# Reshaping a nanobody against a DUF1415 protein

Our target is a DUF1415 domain-containing protein from a Porticoccaceae bacterium.

Target sequence: MSCKKSLEVEKQIRDWLYNFVIDLNLCPFARSVISDKSMRIAVYESSDLKKIIDSFLFELNLIQSVDQVEVSTTLMVLPNSLSDFDEYLSFIDLAEELMAEVGLEGIIQLASFHPKYQFEGESADSVSHFTNRSPYPIVHFLREDMVTQAINNFDKPESISAKNIRTLEVMGLDEIRRRMSFKTQDVFN

Starting nanobody, numbered sequentially along the chain: QVKLQESGGGLVQPGGSLRLSCASSVPYFSRYIMGWYRQAPGKQRELVAGITSNGRTNYADSVKGRFTISRDDAKNTVFLQMNSLTTEDTAVYYCNAERLQLFSITEYWGQGTQVTVSS

Predicted starting complex, target first:
């Protein structure tokens, strides 16, 4: 059952990335630097924080030890833990501290996705939050060199955020929810 | 706490100059795209000037030739030199820092500094 659930979660994450992030061109440089084969989706079904910390350290060591062609980026997916956004943010703070202790600060970057993601200082109703909302809590491992190179080669990268927000505003909340495709009440409750 | 803090705003006569500063405590400042935005009463916030991590600049048409954005990565600071000011430049000016990520964005905003150009 848990193996079958992990495969289903991975499929949901891939569907979300392709039907929402990539199809709406929210990250226009992503297609140039990753392939479906090099994107690692690692699902951890545990609700035990100690095990989740161990899994984080495993994934951190894995991405820094293998070539970009083999693992360009890792999405660490947590379907049964950190559903509370404040707890998730506390975990991200801990993860950043652990990464600094092992000397990977500036080499690996962590990005945040959460079903209840909310930018500080933004209205709870803002569609801008959906640029960082996901079907499940995610810790996203990024290679600093890869991202920096892709951004440096991209024309007018400063316009991406505002363009994304306009795209979501024009689309409207109903279509955004339909494209998230996971249809979970928890994401929008 | 506060990641971006603007300073240097104030009252200035038309034709005058001001220099805005934005001090940053974001980690890895040199990797951020920095920007200055402004919002006049009753108007939407608009980009005034942006500067990428590798120094490329972009300006709103209304300020080209009068405003200059620059950054000092060693001091984690971005600047906006504003010359030949007009009453149309009166607004709250906000500093912005963006770190583009593969599928998401990290973004910070300052609290803003008032610039008033009085006739």
């Amino acid at each position: 059952m848990s193996c079958k659930k992990s495969l289903e979660v991975e499929k949901q994450i891939r569907d979300w990335l392709y039907n929402f992030v990539i199809d709406l061109n929210l990250c226009p440089f992503a297609r140039s630097v990753i392939s479906d084969k090099s994107m690692r989706i690692a699902v951890y079904e545990s609700s035990d924080l100690k095990k989740i910390i161990d899994s984080f350290l495993f994934e951190l060591n894995l991405i820094q030890s293998v070539d970009q062609v083999e693992v360009s980026t890792t999405l660490m997916v947590l379907p049964n833990s950190l559903s509370d956004f404040d707890e998730y943010l506390s975990f991200i703070d801990l993860a950043e501290e652990l990464m600094a202790e092992v000397g990977l600060e500036g080499i690996i970057q962590l990005a945040s996705f959460h079903p209840k993601y909310q930018f500080e200082g933004e209205s709870a109703d803002s569609v801008s939050h959906f640029t960082n909302r996901s079907p499940y809590p995610i810790v996203h491992f990024l290679r600093e060199d890869m991202v920096t190179q892709a951004i440096n080669n991209f024309d007018k990268p400063e316009s991406i955020s505002a363009k994304n927000i306009r795209t979501l505003e024009v689309m409207g909340l109903d279509e955004i929810r339909r494209r998230m495709s996971f249809k979970t009440q928890d994401v929008f409750n | 706490q506060v990641k971006l803090q603007e300073s240097g705003g104030g009252l200035v006569q038309p034709g005058g100059s001001l220099r805005l500063s934005c001090a940053s405590s974001v980690p890895y400042f040199s990797r951020y795209i920095m920007g200055w935005y402004r919002q006049a009463p009753g108007k939407q916030r608009e980009l005034v000037a942006g500067i990428t991590s590798n120094g490329r600049t972009n300006y709103a048409d209304s300020v080209k030739g009068r405003f200059t954005i620059s950054r000092d990565d060693a001091k984690n600071t971005v600047f906006l030199q504003m010359n030949s000011l007009t009453t149309e430049d009166t607004a709250v000016y906000y500093c912005n820092a963006e770190r583009l990520q593969l599928f998401s964005i990290t973004e910070y905003w300052g609290q803003g500094t008032q610039v008033t150009v009085s006739s």

Every structure and binding effect we discuss is a computed prediction, not a measurement.

## CDR3 and the hydrophobic pocket

Round one makes three CDR3 substitutions: R99N, Q101D and F103L. Beforehand, R99 forms a salt bridge with target E144, Q101 hydrogen-bonds to target Q109, and F103 sits among target L17, V21, M39 and F113. The binder bearing all three is predicted to engage the target less tightly than the starting design does. No reliable pose emerges, but lost polar bonds and an underfilled pocket are plausible causes.

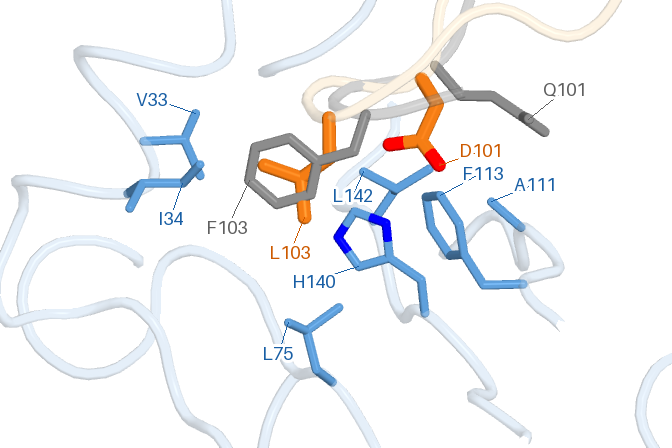
F103L and Q101D near target I34, F113 and L142, with old side chains gray, new ones orange and target residues blue. Only one of the repeated predictions is pictured each time, with dashes for its possible hydrogen bonds; some don't hold up in repeat predictions, and the text doesn't count them.

Round two returns to the start for Y28N and Q101F. Y28, in CDR1, hydrogen-bonds to target E105, while Q101 touches target Q109, A111 and L142. The pair appears to impair predicted binding. The modelled placement is again uncertain, and we cannot blame either substitution alone.

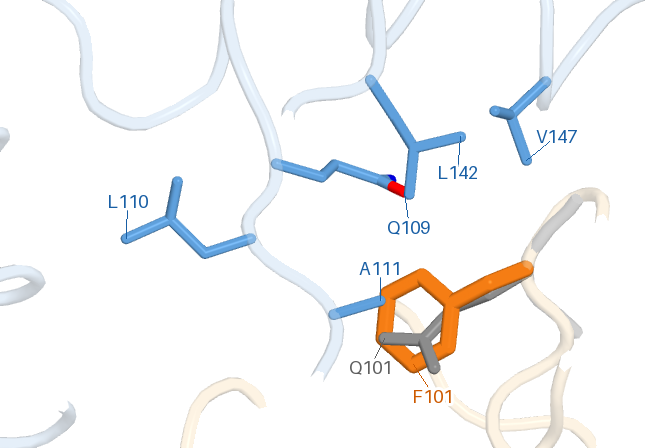
Q101F beside target Q109, A111 and L142.

Round three tries L102W in CDR3, where leucine rests against target F29, A30, I34, T73 and L142. Basically, L102W pushes predicted binding upward, and this becomes the current lead. Tryptophan keeps those neighbours and also reaches target V33, H140, M146, V147 and A150. Its broad ring probably fills hydrophobic space that leucine leaves empty.

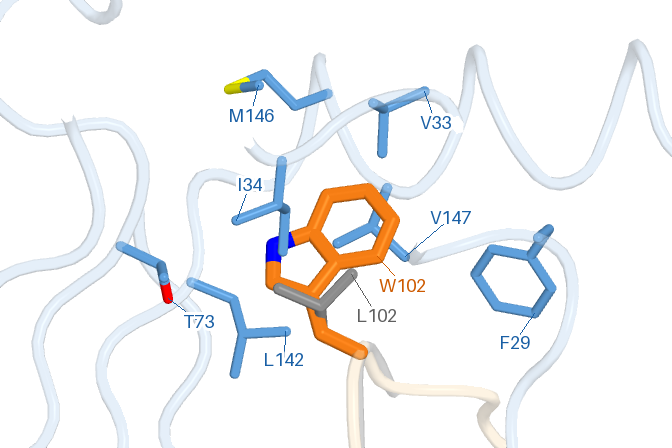
L102W among target F29, V33, L142 and V147.

## The polar rim

Round four makes E107D, shortening a CDR3 glutamate that hydrogen-bonds to target S161. It seems, in the model, that this variant binds about as strongly as the current lead. Aspartate makes the same bond, which may explain the tie. We keep glutamate.

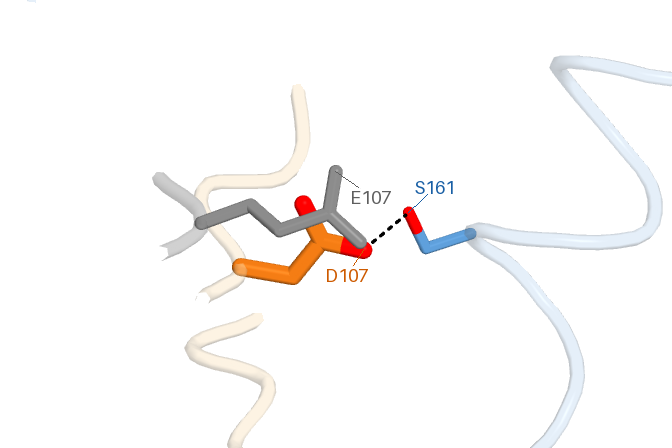
E107D beside target S161.

Round five brings R31L to CDR1. The arginine lies against target E144 and hydrogen-bonds to target T148 and the G106 backbone. Introducing R31L is expected to raise binding, so we carry it forward. Leucine only grazes target G106 and E144, so its own contacts don't explain the gain. The benefit may lie elsewhere, as binder R56 and the L100 backbone pick up hydrogen bonds.

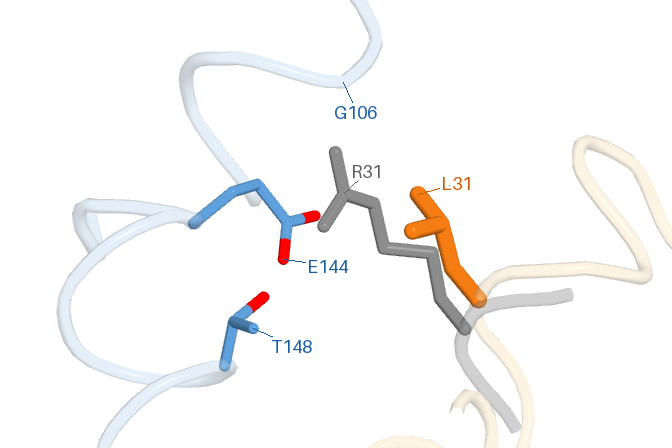
R31L near target G106, E144 and T148.

Round six combines L31D with G50I and R56A in CDR2. L31 skims target E144, G50 skims target E158, and R56 hydrogen-bonds to the target backbone at I151, N152, F154 and D155. The modelled complex holds together far less tightly than with the current lead. I50 now leans on target E158, but A56 has no lasting partner, and D31 puts negative charge beside target E144. Repulsion and lost hydrogen bonds may both contribute.

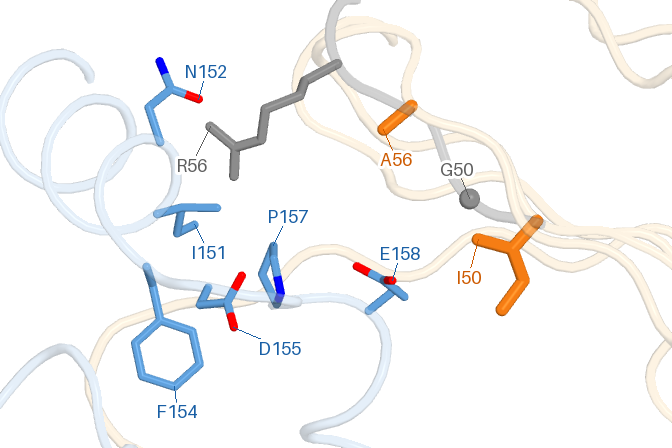
R56A and G50I near target I151, N152, F154, D155 and E158.

Round seven revisits E107D, now with L31 in place and the glutamate just brushing target S161 and I165. The binder bearing E107D is predicted to engage the target less tightly than the current lead does. Aspartate bonds to target S161 while binder E98 loses its own bond there, so perhaps they compete. The same substitution can behave differently in a new background.

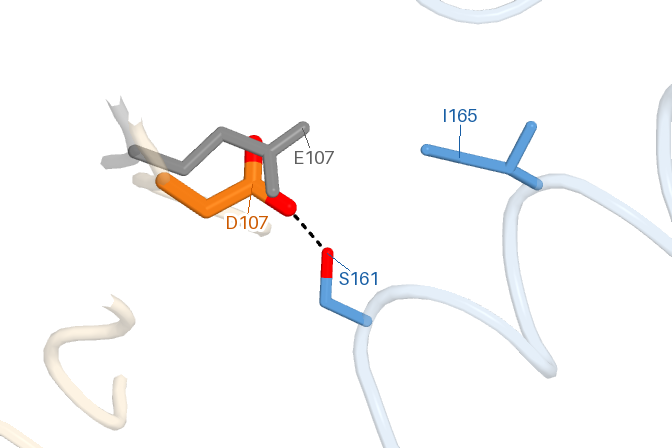
E107D near target S161 and I165.

## The pocket and its flanks

Round eight tries F103Y, where the binder's phenylalanine is surrounded by target residues including L17, V21, L75 and F113. F103Y appears to impair predicted binding severely. We have no dependable pose to inspect, but tyrosine adds only a hydroxyl, which is probably costly to bury in this snug, oily pocket.

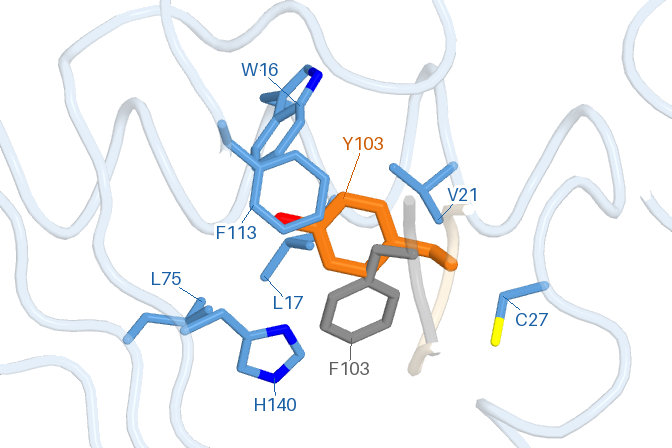
F103Y among target L17, V21, L75 and F113.

Round nine combines Y28R, I105V and E107K. Y28 bonds to target E105; I105, in CDR3, touches target T131, S161 and I165; and E107 makes little contact. Together, they push computed binding upward, and all three join the current lead. R28 forms a salt bridge with target E144, and K107 forms another with target E122. V105 keeps its backbone bond to target N132 and, like K107, settles against target F119. Matching the target's acidic residues likely helps, though we cannot divide the credit.

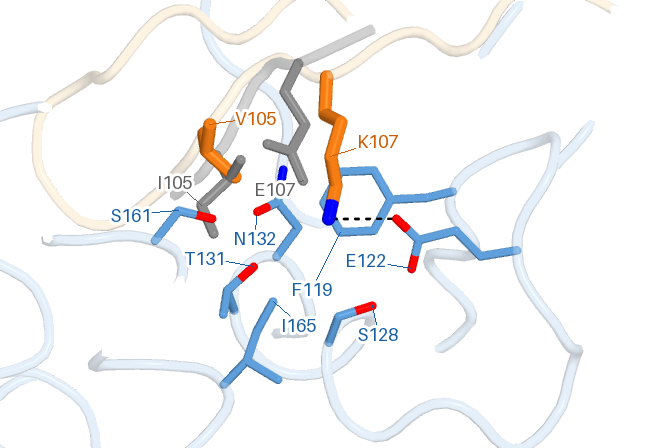
I105V and E107K near target F119, E122, N132 and S161.

Round ten enlarges three CDR3 residues through L100Y, S104I and V105I. L100 contacts target F29, I151 and P157, S104 contacts target F113, and V105 contacts target F119. In the model, it seems this variant binds far less strongly than the current lead. Yet Y100 adds hydrogen bonds to the target backbone, I104 gains neighbours, and I105 shifts to target S161. The extra bulk may unseat the binder, since its R56 loses a salt bridge to target E158.

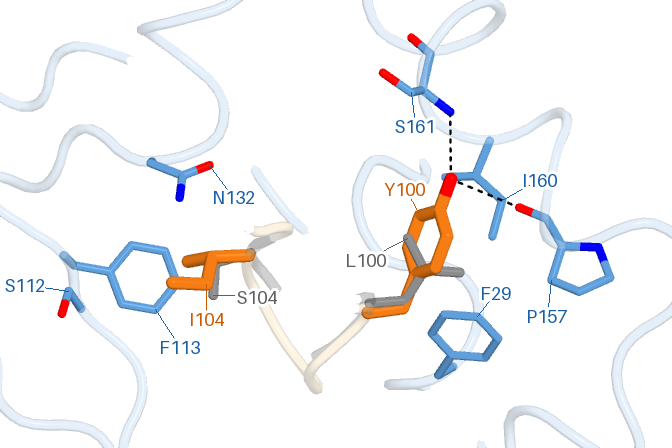
L100Y and S104I near target F29, F113, N132 and P157.

Round eleven makes T52N, Q101W and V105P. T52, in CDR2, touches target E158, Q101 bonds to target Q109 and the L110 backbone, and the V105 backbone bonds to target N132. Introducing these substitutions is expected to lower binding sharply. Without a trustworthy pose, we can only suggest causes: tryptophan may be too large, and proline constrains the loop and cannot donate a backbone hydrogen bond.

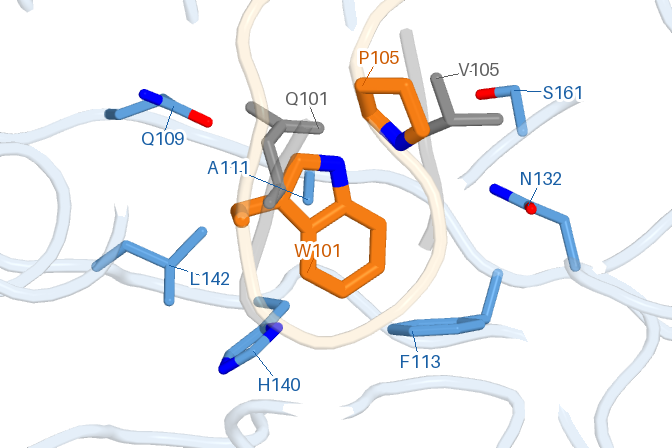
Q101W and V105P near target Q109, A111, N132 and L142.

Round twelve pairs Q101L with T106S in CDR3. Besides its hydrogen bonds, Q101 rests on target A111 and L142, while T106 has no consistent partner. The modelled complex holds together more tightly than with the current lead, so we adopt both. L101 gives up the bonds but keeps those hydrophobic neighbours, binder R99 now bonds to target Q109 and T148, and S106 stays unengaged. Leucine plausibly suits this nonpolar patch, although neither substitution is tested alone.

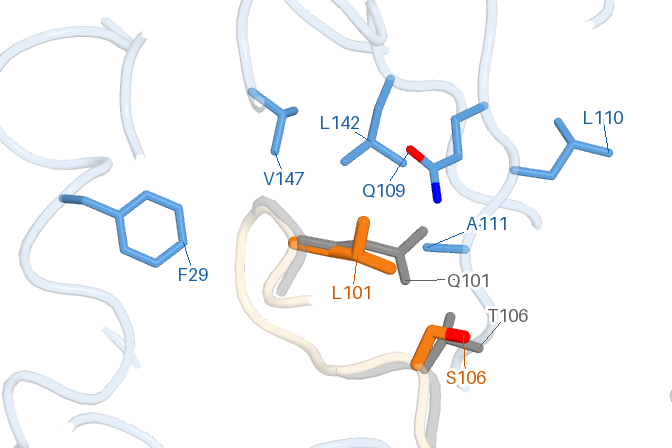
Q101L and T106S, with target Q109, A111 and L142.

## The periphery and the CDR3 tip

Round thirteen tries N54S, at a CDR2 position with no persistent target contact. This variant seems, by prediction, to bind about as strongly as the current lead. Serine finds no partner either, which probably explains the indifference, and asparagine stays.

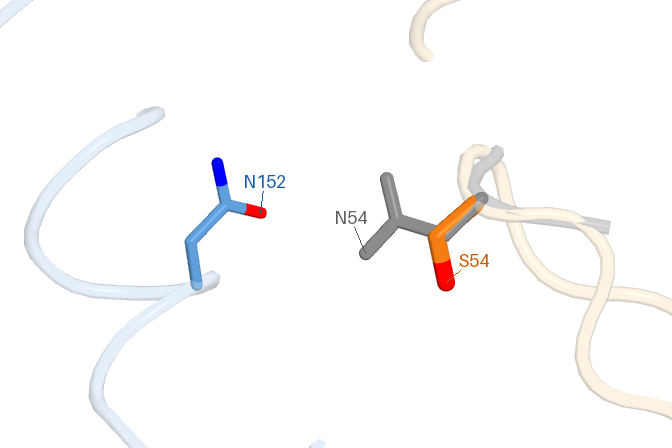
N54S near target N152.

Round fourteen makes E98L in CDR3, replacing a glutamate that hydrogen-bonds to target S161. Introducing E98L is expected to leave binding intact. Leucine lies against that same serine, perhaps trading a hydrogen bond for packing of similar worth. We keep glutamate.

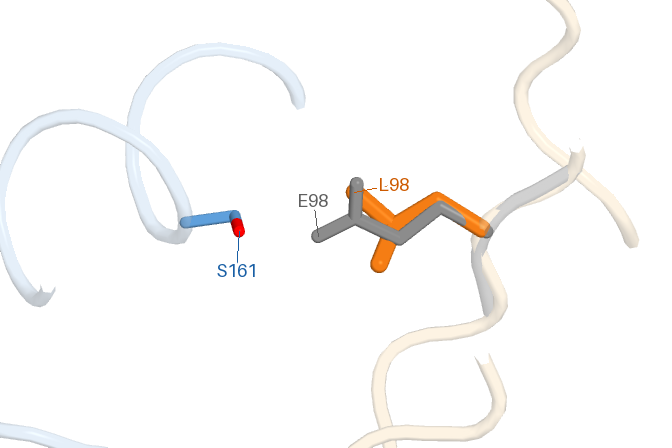
E98L beside target S161.

Round fifteen tries W102R, where tryptophan spans a target surface including F29, I34, L142 and M146. Basically, W102R pushes predicted binding downward. Arginine bonds to the backbone of target F29 and still touches target V33, L142 and V147, but loses the rest. A slender, charged side chain probably covers this surface poorly.

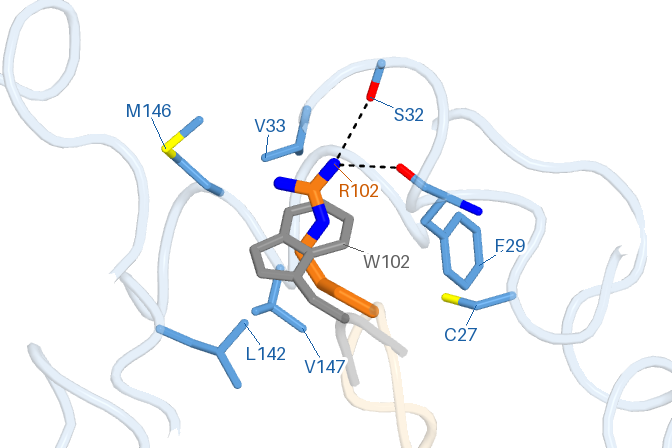
W102R among target F29, V33, L142 and V147.

## The whole interface

Our best design comes from round twelve and carries Y28R, R31L, Q101L, L102W, I105V, T106S and E107K. It is predicted to bind far more strongly than the start, with a confidently modelled interface.

Final sequence: QVKLQESGGGLVQPGGSLRLSCASSVPRFSLYIMGWYRQAPGKQRELVAGITSNGRTNYADSVKGRFTISRDDAKNTVFLQMNSLTTEDTAVYYCNAERLLWFSVSKYWGQGTQVTVSS

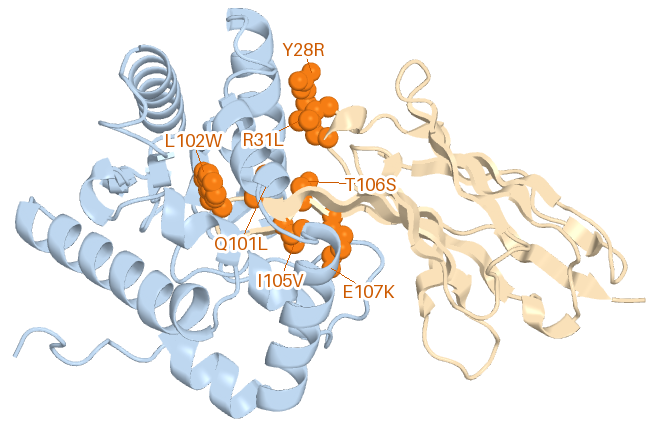
The final complex, with the target pale blue, the binder pale orange and side chains that differ from the start as orange spheres.

So what does this target want? The predictions favor a hydrophobic CDR3 core: tryptophan at 102, phenylalanine at 103 and, on evidence from combined substitutions, leucines at 100 and 101 with compact residues at 104 and 105. Around that core, they favor positive charges at binder positions 28, 56 and 107, facing target E144, E158 and E122 respectively, and leucine over arginine at binder position 31.

They argue against tyrosine at 103, arginine at 102 and, depending on background, aspartate at 107. More tentatively, they discourage placing an acid beside target E144, adding bulk around the core, or disturbing the backbone bond to target N132.